# Redesigning an antibody against RimM

The target is the PRC barrel domain of ribosome maturation factor RimM from Methylorubrum extorquens.

Target sequence: DEDEFFLTDLIGLTVEDGAGTVIGTIVAVPNFGGGDLLEIRPAAGGPTALLPFTKAFVPSLDIAGGKVVADPPDDL

Starting antibody Fv, numbered sequentially along each chain: VH: QVQLQESGPGLVKPSQTLSLTCSFSGFSLSTSIVQVGWIRQPSGKGLEWLAHILWDGEESYNPSLKSRLTISKDTSKNQVSLKITSVTAADTAVYFCAHEDIYDPDLNYWGQGTLVTVSS VL: DIQMTQSTSSLSASVGDRVTITCRASQSIIRLLNWYQQKPGKAVKLLIYYSYVLVSGVPSRFSGSGSGTDYTLTISSLQQEDFATYFCQQSFSSSWTFGQGTKLEIK

Computed backbone of the complex, before any changes:
Amino acid sequence: DEDEFFLTDLIGLTVEDGAGTVIGTIVAVPNFGGGDLLEIRPAAGGPTALLPFTKAFVPSLDIAGGKVVADPPDDL
Amino acid sequence: QVQLQESGPGLVKPSQTLSLTCSFSGFSLSTSIVQVGWIRQPSGKGLEWLAHILWDGEESYNPSLKSRLTISKDTSKNQVSLKITSVTAADTAVYFCAHEDIYDPDLNYWGQGTLVTVSS
Amino acid sequence: DIQMTQSTSSLSASVGDRVTITCRASQSIIRLLNWYQQKPGKAVKLLIYYSYVLVSGVPSRFSGSGSGTDYTLTISSLQQEDFATYFCQQSFSSSWTFGQGTKLEIK
């Protein structure tokens, strides 16, 4: 149901919210054993944040267009 | 609609190998990006995770039981199997298989479970 | 090895009550915590993942909260169909662990 891709293809992609605002860049896709997380460097600066790679938090992917759309929790 | 059905021997003697099979309908293991796991529950007790196998074949095992467990996938039969060697009475439990879509947790399904009793 | 502790093994409550079930992890799991519902004769059902995200179709009276090591499941107005056993489970590591369960019974 999902398009196949390599997780490394996500590194470097721009993260936008639903309105198209750039909120950061994916710098890694760590997995501590329980599932894939996106490590995002915020556009505003500061430490990276971890976002679960799930439909609720990452509703769409546009790897060819160089971006993902995220709906992060308030404290991202 | 996704459905999971566990099947197993019902009764196993101590020291033997317990073999369980999870059969799927409503999706294909060969074309789906999912994780399938085995969880057990002794009578009146909590849930204990045993193993997972991912769509790409990656396996994970409960470290306390790892030496006795083997999970495998047969995509041509649309089945996932679990073997537990050298069983004892402590392995008596209801055994569940569970399907989890890695990207969409709304697509999380468990079977009804199958009871396995280890008795002489 | 991440231990999950549900300190209350059973609760008695009435229809309409607000019920809170707690779960503590032995280390921070950064909200990678699920809640499951188990009823006799029924398949186990995932209710909540990532501490607070409701699975589609789960009634809005269910909510989750918490971060770090301390997590809660709340049912705001208990219904007849909510009497069940509830398990928390950490999904931070590949070695999933479950809490012992909290059985919610009719008072």

All structures and outcomes here are computed rather than measured, and real binding may differ.

## VH Tyr103 to Phe, VL Tyr52 to Leu, VL Ser94 to Phe

Q: The starting design is the first reference. VH Tyr103 lies against target Phe53, Thr54 and Lys55 and hydrogen-bonds to the backbones of Lys55 and Val58. VL Tyr52 meets target Phe57 and Pro73, and VL Ser94 forms a backbone hydrogen bond with target Gly33. Do these changes disrupt association?

A: Yes, predicted association suffers. No reliable pose emerges, so the cause stays unclear.

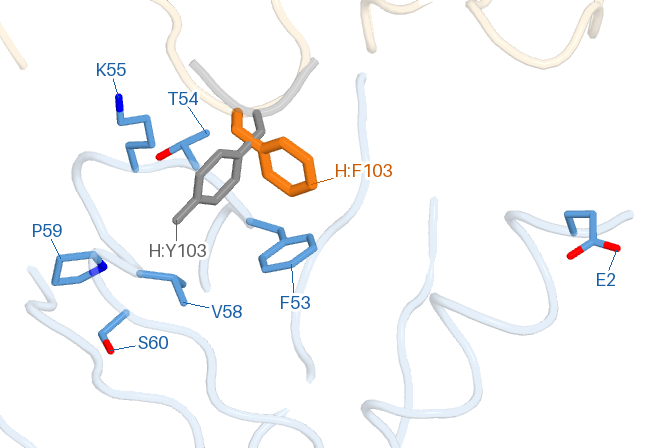
VH Tyr103 to Phe (old side chain gray, new orange) is shown with target residues in blue, including Phe53, Thr54, Lys55 and Val58. Here and below, any dashes link polar atoms that lie close in one sampled model; the text goes by what most predictions agree on, which may be fewer bonds.

## VH Leu107 to Glu

Q: VH Leu107, in CDR-H3, has no stable target contact. Where does a glutamate variant land relative to the reference?

A: On par in the prediction, so the reference stays. Glutamate also finds no lasting partner, which may explain why its charge is tolerated.

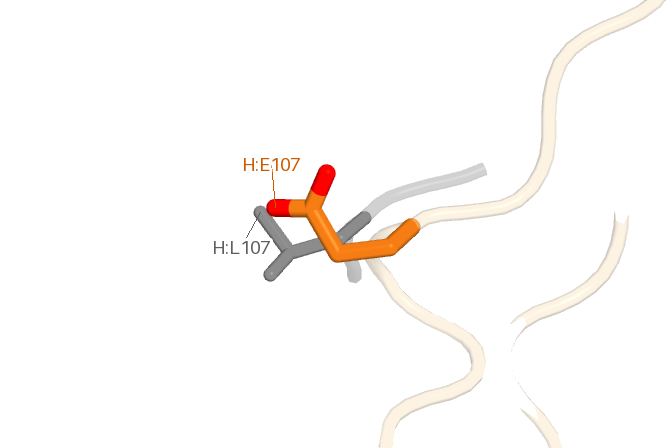
VH Leu107 to Glu is shown, with no target residue near enough to draw.

## VL Arg31 to Gly, VL Val53 to Asn, VL Ser91 to Asp

Q: VL Arg31 forms a salt bridge with target Asp75, VL Val53 rests on target Phe57, and VL Ser91 grazes target Gly34. Are these changes likely to hurt the interaction?

A: Yes, they are predicted to hurt it. The pose is uncertain, though losing a positive charge and a hydrophobic contact could both contribute.

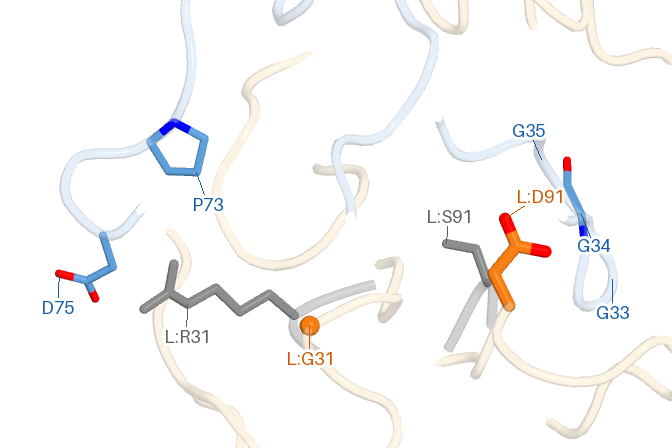
VL Ser91 to Asp and VL Arg31 to Gly appear with target Gly33 through Gly35, Pro73 and Asp75.

## VH Tyr103 to Phe, VL Phe92 to Tyr

Q: VH Tyr103 sits along target Phe53 through Lys55, while VL Phe92 meets target Phe32 and hydrogen-bonds to Gly34 through its backbone. Is removing a hydroxyl from the first and adding one to the second favourable?

A: No, the prediction is unfavourable, with no dependable pose. Phenylalanine cannot make tyrosine's hydrogen bond to target Val58, but either change could be responsible.

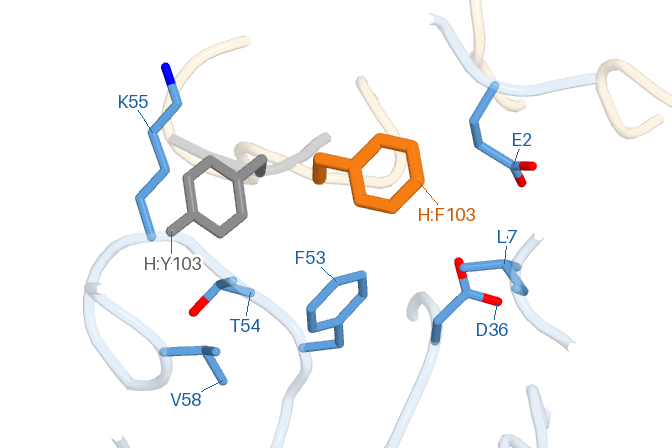
VH Tyr103 to Phe appears with target Asp36, Phe53, Thr54, Lys55 and Val58.

## VL Val53 to Ile, VL Phe92 to Ile

Q: VL Val53 touches target Phe57, and VL Phe92 touches target Phe32. Does isoleucine at both positions disrupt association?

A: No, predicted association is about the same, and the reference stays. Both contacts survive, as does the backbone bond to target Gly34, suggesting that aliphatic side chains suffice here.

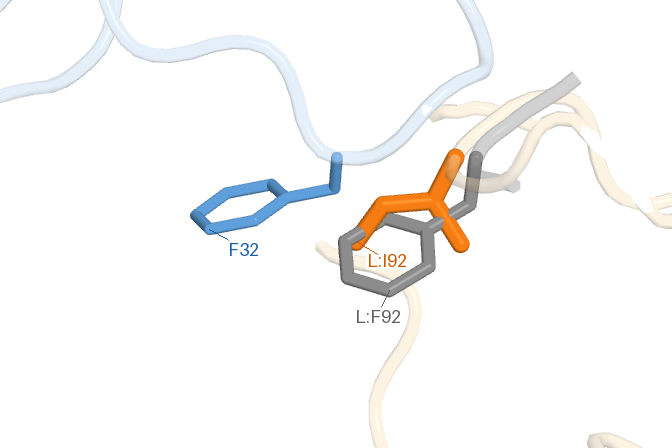
VL Phe92 to Ile appears with target Phe32.

## VH Tyr103 to His

Q: VH Tyr103, in CDR-H3, combines packing along target Phe53 through Lys55 with hydrogen bonding. Where does a histidine variant land?

A: Below the reference in the prediction, and without a trustworthy pose. The smaller, more polar ring probably cannot match tyrosine's packing and reach.

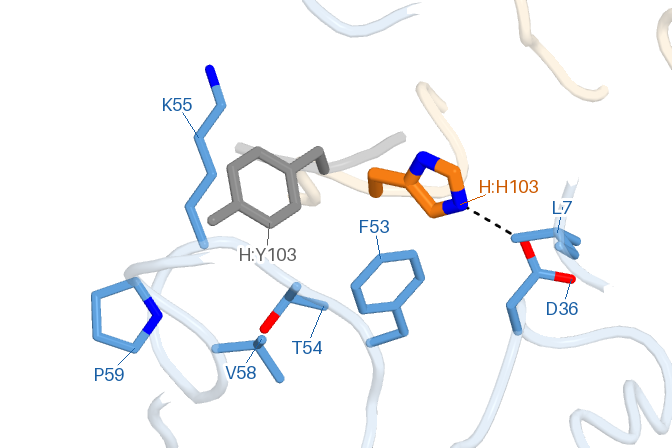
VH Tyr103 to His appears with target Asp36, Phe53, Thr54, Lys55 and Val58.

## VL Leu32 to Asn

Q: VL Leu32, in CDR-L1, leans on target Leu37. Is asparagine likely to hurt the interaction?

A: No, it is predicted to help, and this variant becomes the reference. VL Asn32 only brushes target Gly35 and Leu37, and the antibody shifts. VH Ile33, Ile102 and Tyr103 gain packing against target Phe5, Asp36 and Val58 respectively, while VL Phe92 loses its hold on target Phe32 and Gly34. The gain may come from this repositioning.

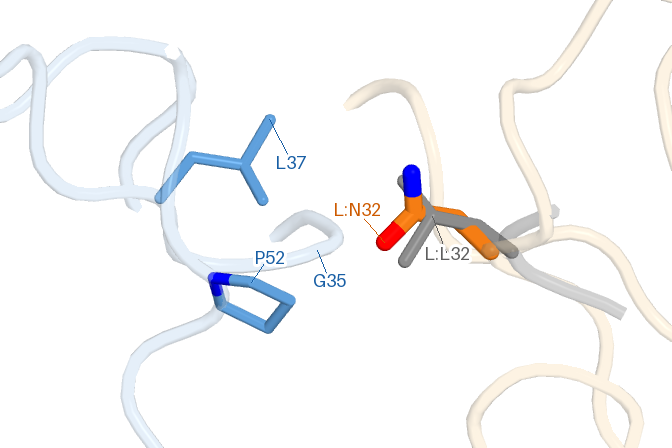
VL Leu32 to Asn appears with target Gly35, Leu37 and Pro52.

## VH Ile33 to Gly

Q: VH Ile33, in CDR-H1, now rests against target Phe5. Is removing its side chain favourable?

A: No, it is computed to be unfavourable. The contact disappears and the pose moves. VH Ile102 leaves target Asp36, and VH Tyr103 trades packing on target Thr54 and Lys55 for a hydrogen bond to Asp36. VL Tyr52 and Phe92 regain target Pro73 and Phe32, apparently without making up the loss.

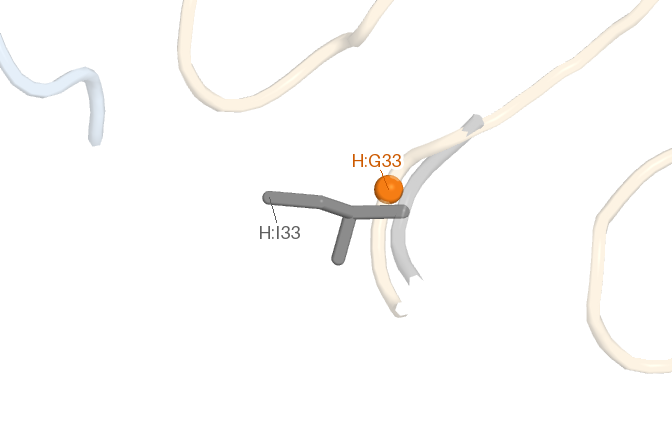
VH Ile33 to Gly is shown with the old binder laid onto the new pose and no target residue near enough to draw.

## VH Ile33 to Gly, VH Asp56 to Asn, VL Asn32 to Leu

Q: VH Ile33 and Asp56 contact target Phe5 and Phe6, while VL Asn32 skims target Gly35 and Leu37. Does this combination disrupt association?

A: No, predicted association improves, making this the reference. Both VH contacts vanish, VL Leu32 settles against target Leu37, and the pose rearranges much as in the previous variant.

Glycine alone hurt, and asparagine earlier beat leucine at VL position 32, so a residue's value seems to depend on the rest of the design. No single change can take the credit.

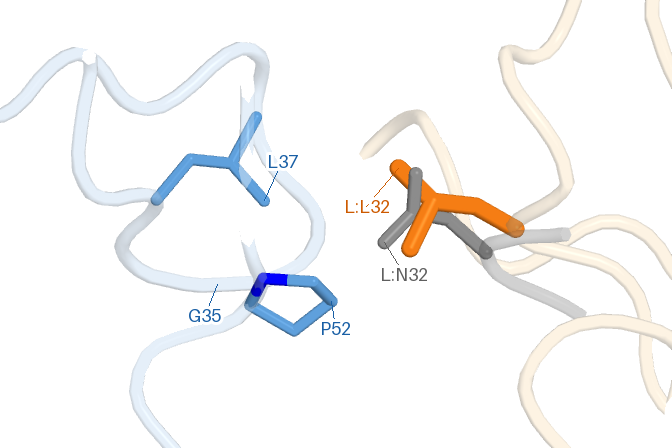
VL Asn32 to Leu appears with target Gly35, Leu37 and Pro52.

## VH Glu100 to Thr, VL Ile30 to Leu

Q: VH Glu100 has no lasting target contact, and VL Ile30 touches target Leu50. Where does this variant land?

A: Level with the reference in the prediction, so it is not kept. VH Thr100 remains unengaged and VL Leu30 meets target Phe32 instead, plausibly an even exchange of hydrophobic contacts.

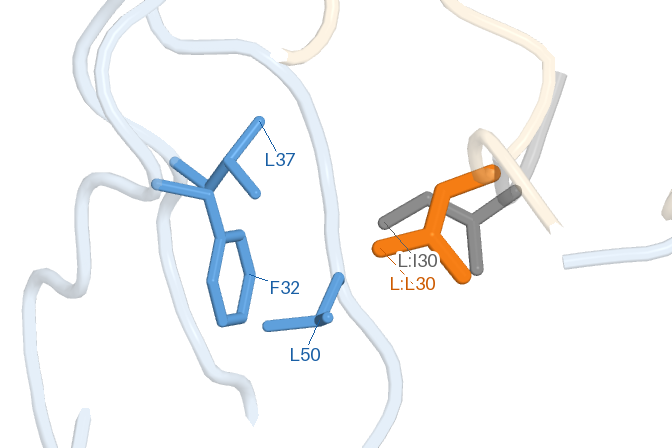
VL Ile30 to Leu appears with target Phe32, Leu37 and Leu50.

## VL Ile30 to Lys, VL Arg31 to Ser, VL Ser93 to Leu

Q: VL Ile30 contacts target Leu50, VL Arg31 pairs with target Asp75, and VL Ser93 grazes target Phe32 through Gly34. Are these changes likely to hurt?

A: Yes, the predicted harm is large. VL Lys30 and Ser31 hold no stable contacts, although VL Leu93 gains target Phe32 and VL Tyr50 gains target Pro73. The lost salt bridge and hydrophobic contact probably outweigh those additions.

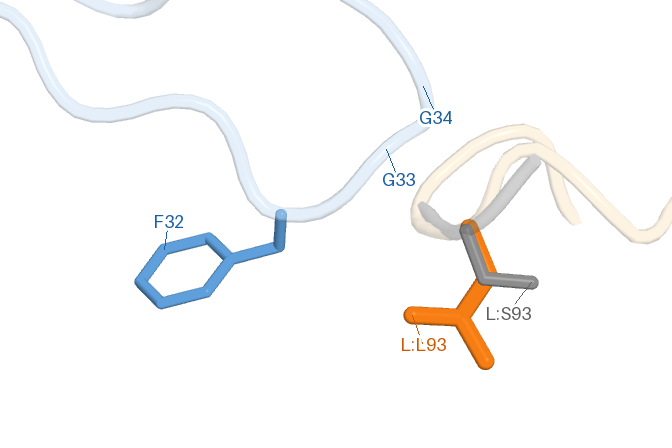
VL Ser93 to Leu appears with target Phe32, Gly33 and Gly34.

## VL Arg31 to His, VL Phe92 to Tyr

Q: VL Arg31 bridges to target Asp75, and VL Phe92 engages target Phe32 and Gly34. Is this pair of changes favourable?

A: No, the prediction is strongly unfavourable. VL Tyr92 preserves both contacts, but VL His31 scarcely reaches target Asp75. The missing salt bridge is the likelier cause, though tyrosine may contribute.

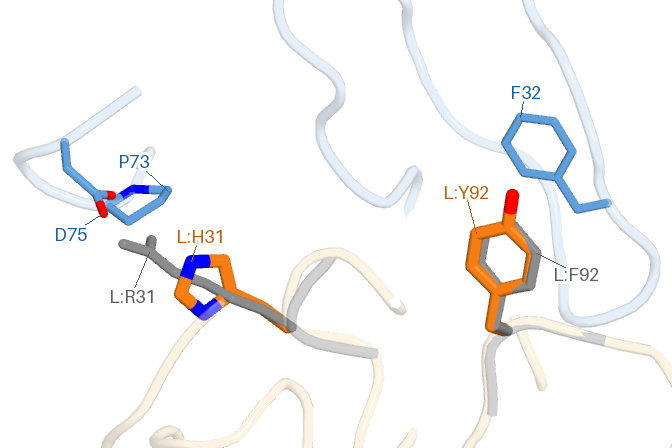
VL Phe92 to Tyr and VL Arg31 to His appear with target Phe32, Pro73 and Asp75.

## VH Leu54 to Ser, VL Ser93 to Asn

Q: VH Leu54, in CDR-H2, has no persistent target contact, and VL Ser93, in CDR-L3, lightly touches target Phe32 through Gly34. Do these changes disrupt association?

A: No, modelled association improves, and this variant becomes the reference. The contacts are essentially unchanged and do not explain the gain.

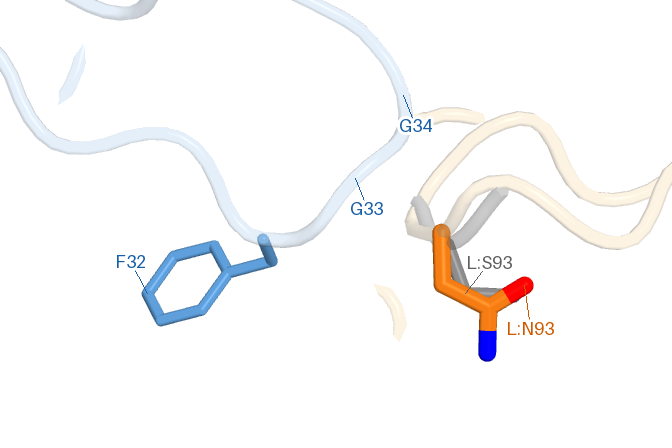
VL Ser93 to Asn appears with target Phe32, Gly33 and Gly34.

## VL Ile30 to Leu, VL Tyr50 to Trp, VL Asn93 to Phe

Q: VL Ile30 skims target Phe32, Leu37 and Leu50, VL Tyr50 lies on target Pro52 and Phe57, and VL Asn93 brushes target Phe32 through Gly34. Where does this variant land?

A: Far below the reference in the prediction. VL Trp50 adds target Pro73 to the old contacts, while VL Leu30 and Phe93 make only glancing ones. The larger rings may fit poorly, but the contacts reveal no clear cause.

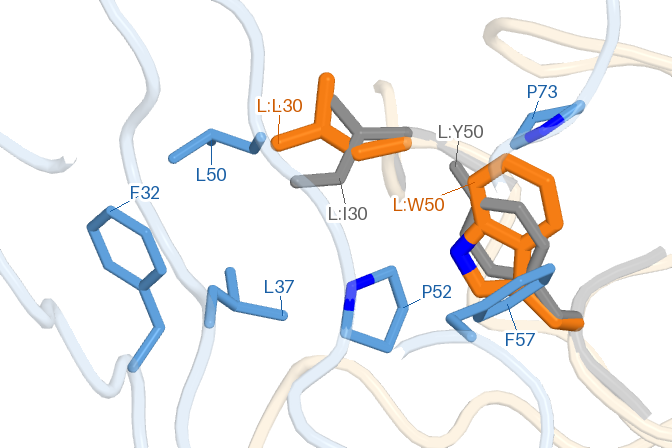
VL Tyr50 to Trp and VL Ile30 to Leu appear with target Phe32, Leu37, Leu50, Pro52, Phe57 and Pro73.

## VL Arg31 to His

Q: VL Arg31, in CDR-L1, still pairs with target Asp75. Is histidine alone likely to hurt the interaction?

A: Yes, predicted binding weakens. The salt bridge dwindles to a faint contact, probably because histidine is shorter and mostly uncharged at neutral pH.

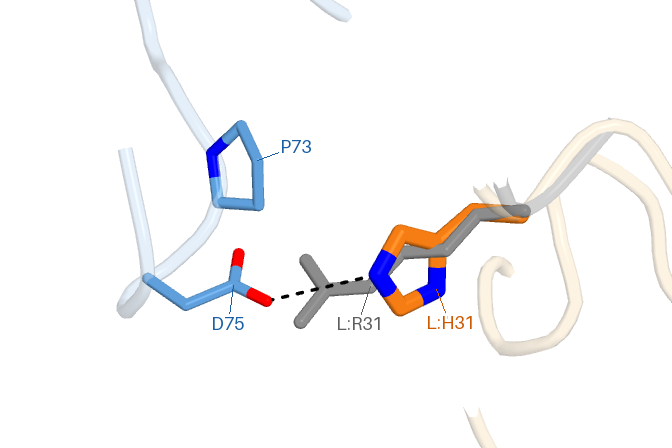
VL Arg31 to His appears with target Pro73 and Asp75.

## VH Gln35 to Gly, VL Ile30 to Leu, VL Asn93 to Ser

Q: VH Gln35 has no stable target contact. VL Ile30 grazes target Phe32, Leu37 and Leu50, and VL Asn93 skims target Phe32 through Gly34. Are these changes favourable?

A: No, they are predicted to be unfavourable. The new residues make slight contact at most, and neighbouring VL Ser94 loses its backbone hydrogen bond to target Gly33. That loss may matter, but it cannot be traced to one change.

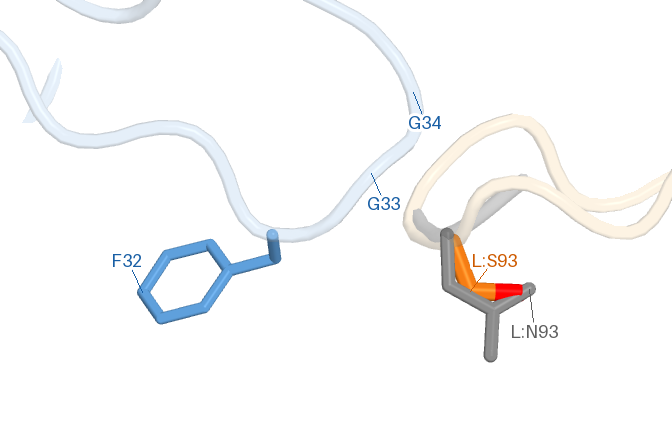
VL Asn93 to Ser appears with target Phe32, Gly33 and Gly34.

## VH Tyr103 to Lys, VL Leu32 to Tyr

Q: VH Tyr103 now rests on target Asp36 and Phe53 and hydrogen-bonds to Asp36 and the Lys55 backbone. VL Leu32 meets target Leu37. Do these changes disrupt association?

A: Yes, predicted association is severely disrupted, leaving no credible pose. Losing the VH ring, crowding target Leu37, or both could be responsible.

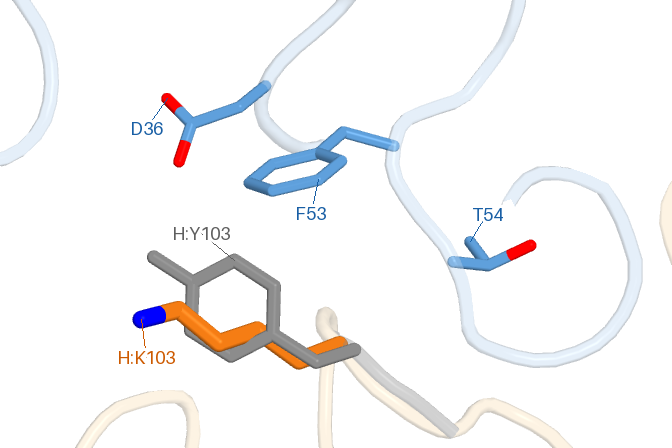
VH Tyr103 to Lys appears with target Asp36, Phe53 and Thr54.

## What this target wants from a binder

The best design carries VH Ile33 to Gly, VH Leu54 to Ser, VH Asp56 to Asn and VL Ser93 to Asn. It is predicted to be far better than the start, with a confidently modelled interface.

Final sequence: VH: QVQLQESGPGLVKPSQTLSLTCSFSGFSLSTSGVQVGWIRQPSGKGLEWLAHISWNGEESYNPSLKSRLTISKDTSKNQVSLKITSVTAADTAVYFCAHEDIYDPDLNYWGQGTLVTVSS VL: DIQMTQSTSSLSASVGDRVTITCRASQSIIRLLNWYQQKPGKAVKLLIYYSYVLVSGVPSRFSGSGSGTDYTLTISSLQQEDFATYFCQQSFNSSWTFGQGTKLEIK

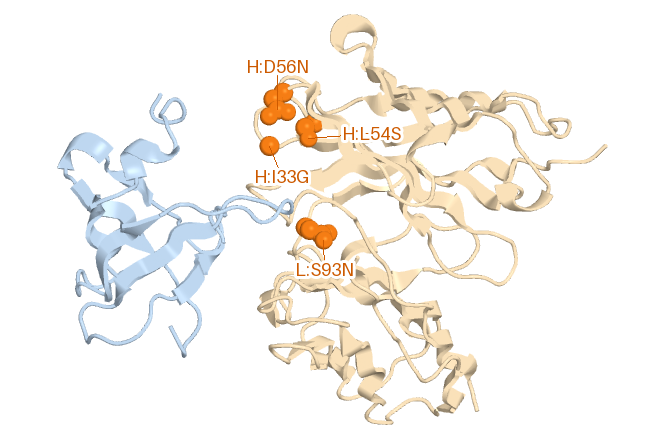
The whole final complex shows the target in pale blue, the binder in pale orange and side chains that differ from the start as orange spheres.

The predictions most clearly favour VH Tyr103, offering a ring and a hydroxyl near target Phe53 and Asp36, and VL Arg31, extending a positive charge to target Asp75. Histidine alone does worse at either position. VH Asp104 and Pro105 add contacts with target Lys55 and Thr54, though no variant tests them.

Around these, the modelled interface uses hydrophobic or aromatic side chains. VL Leu32 meets target Leu37, although asparagine does better there in one setting. VL Tyr50, Tyr52 and Val53 surround target Phe57, and VL Phe92 covers target Phe32, with isoleucine tolerated at VL positions 53 and 92. The backbones of VL Phe92 and Ser94 hydrogen-bond to the target's glycine-rich loop.

The predictions favour keeping the four retained changes together, even though none makes firm target contact. They argue against replacing VH Tyr103 or breaking the salt bridge and, less certainly because those changes came in groups, against bulkier side chains at VL positions 32, 50, 93 and 94.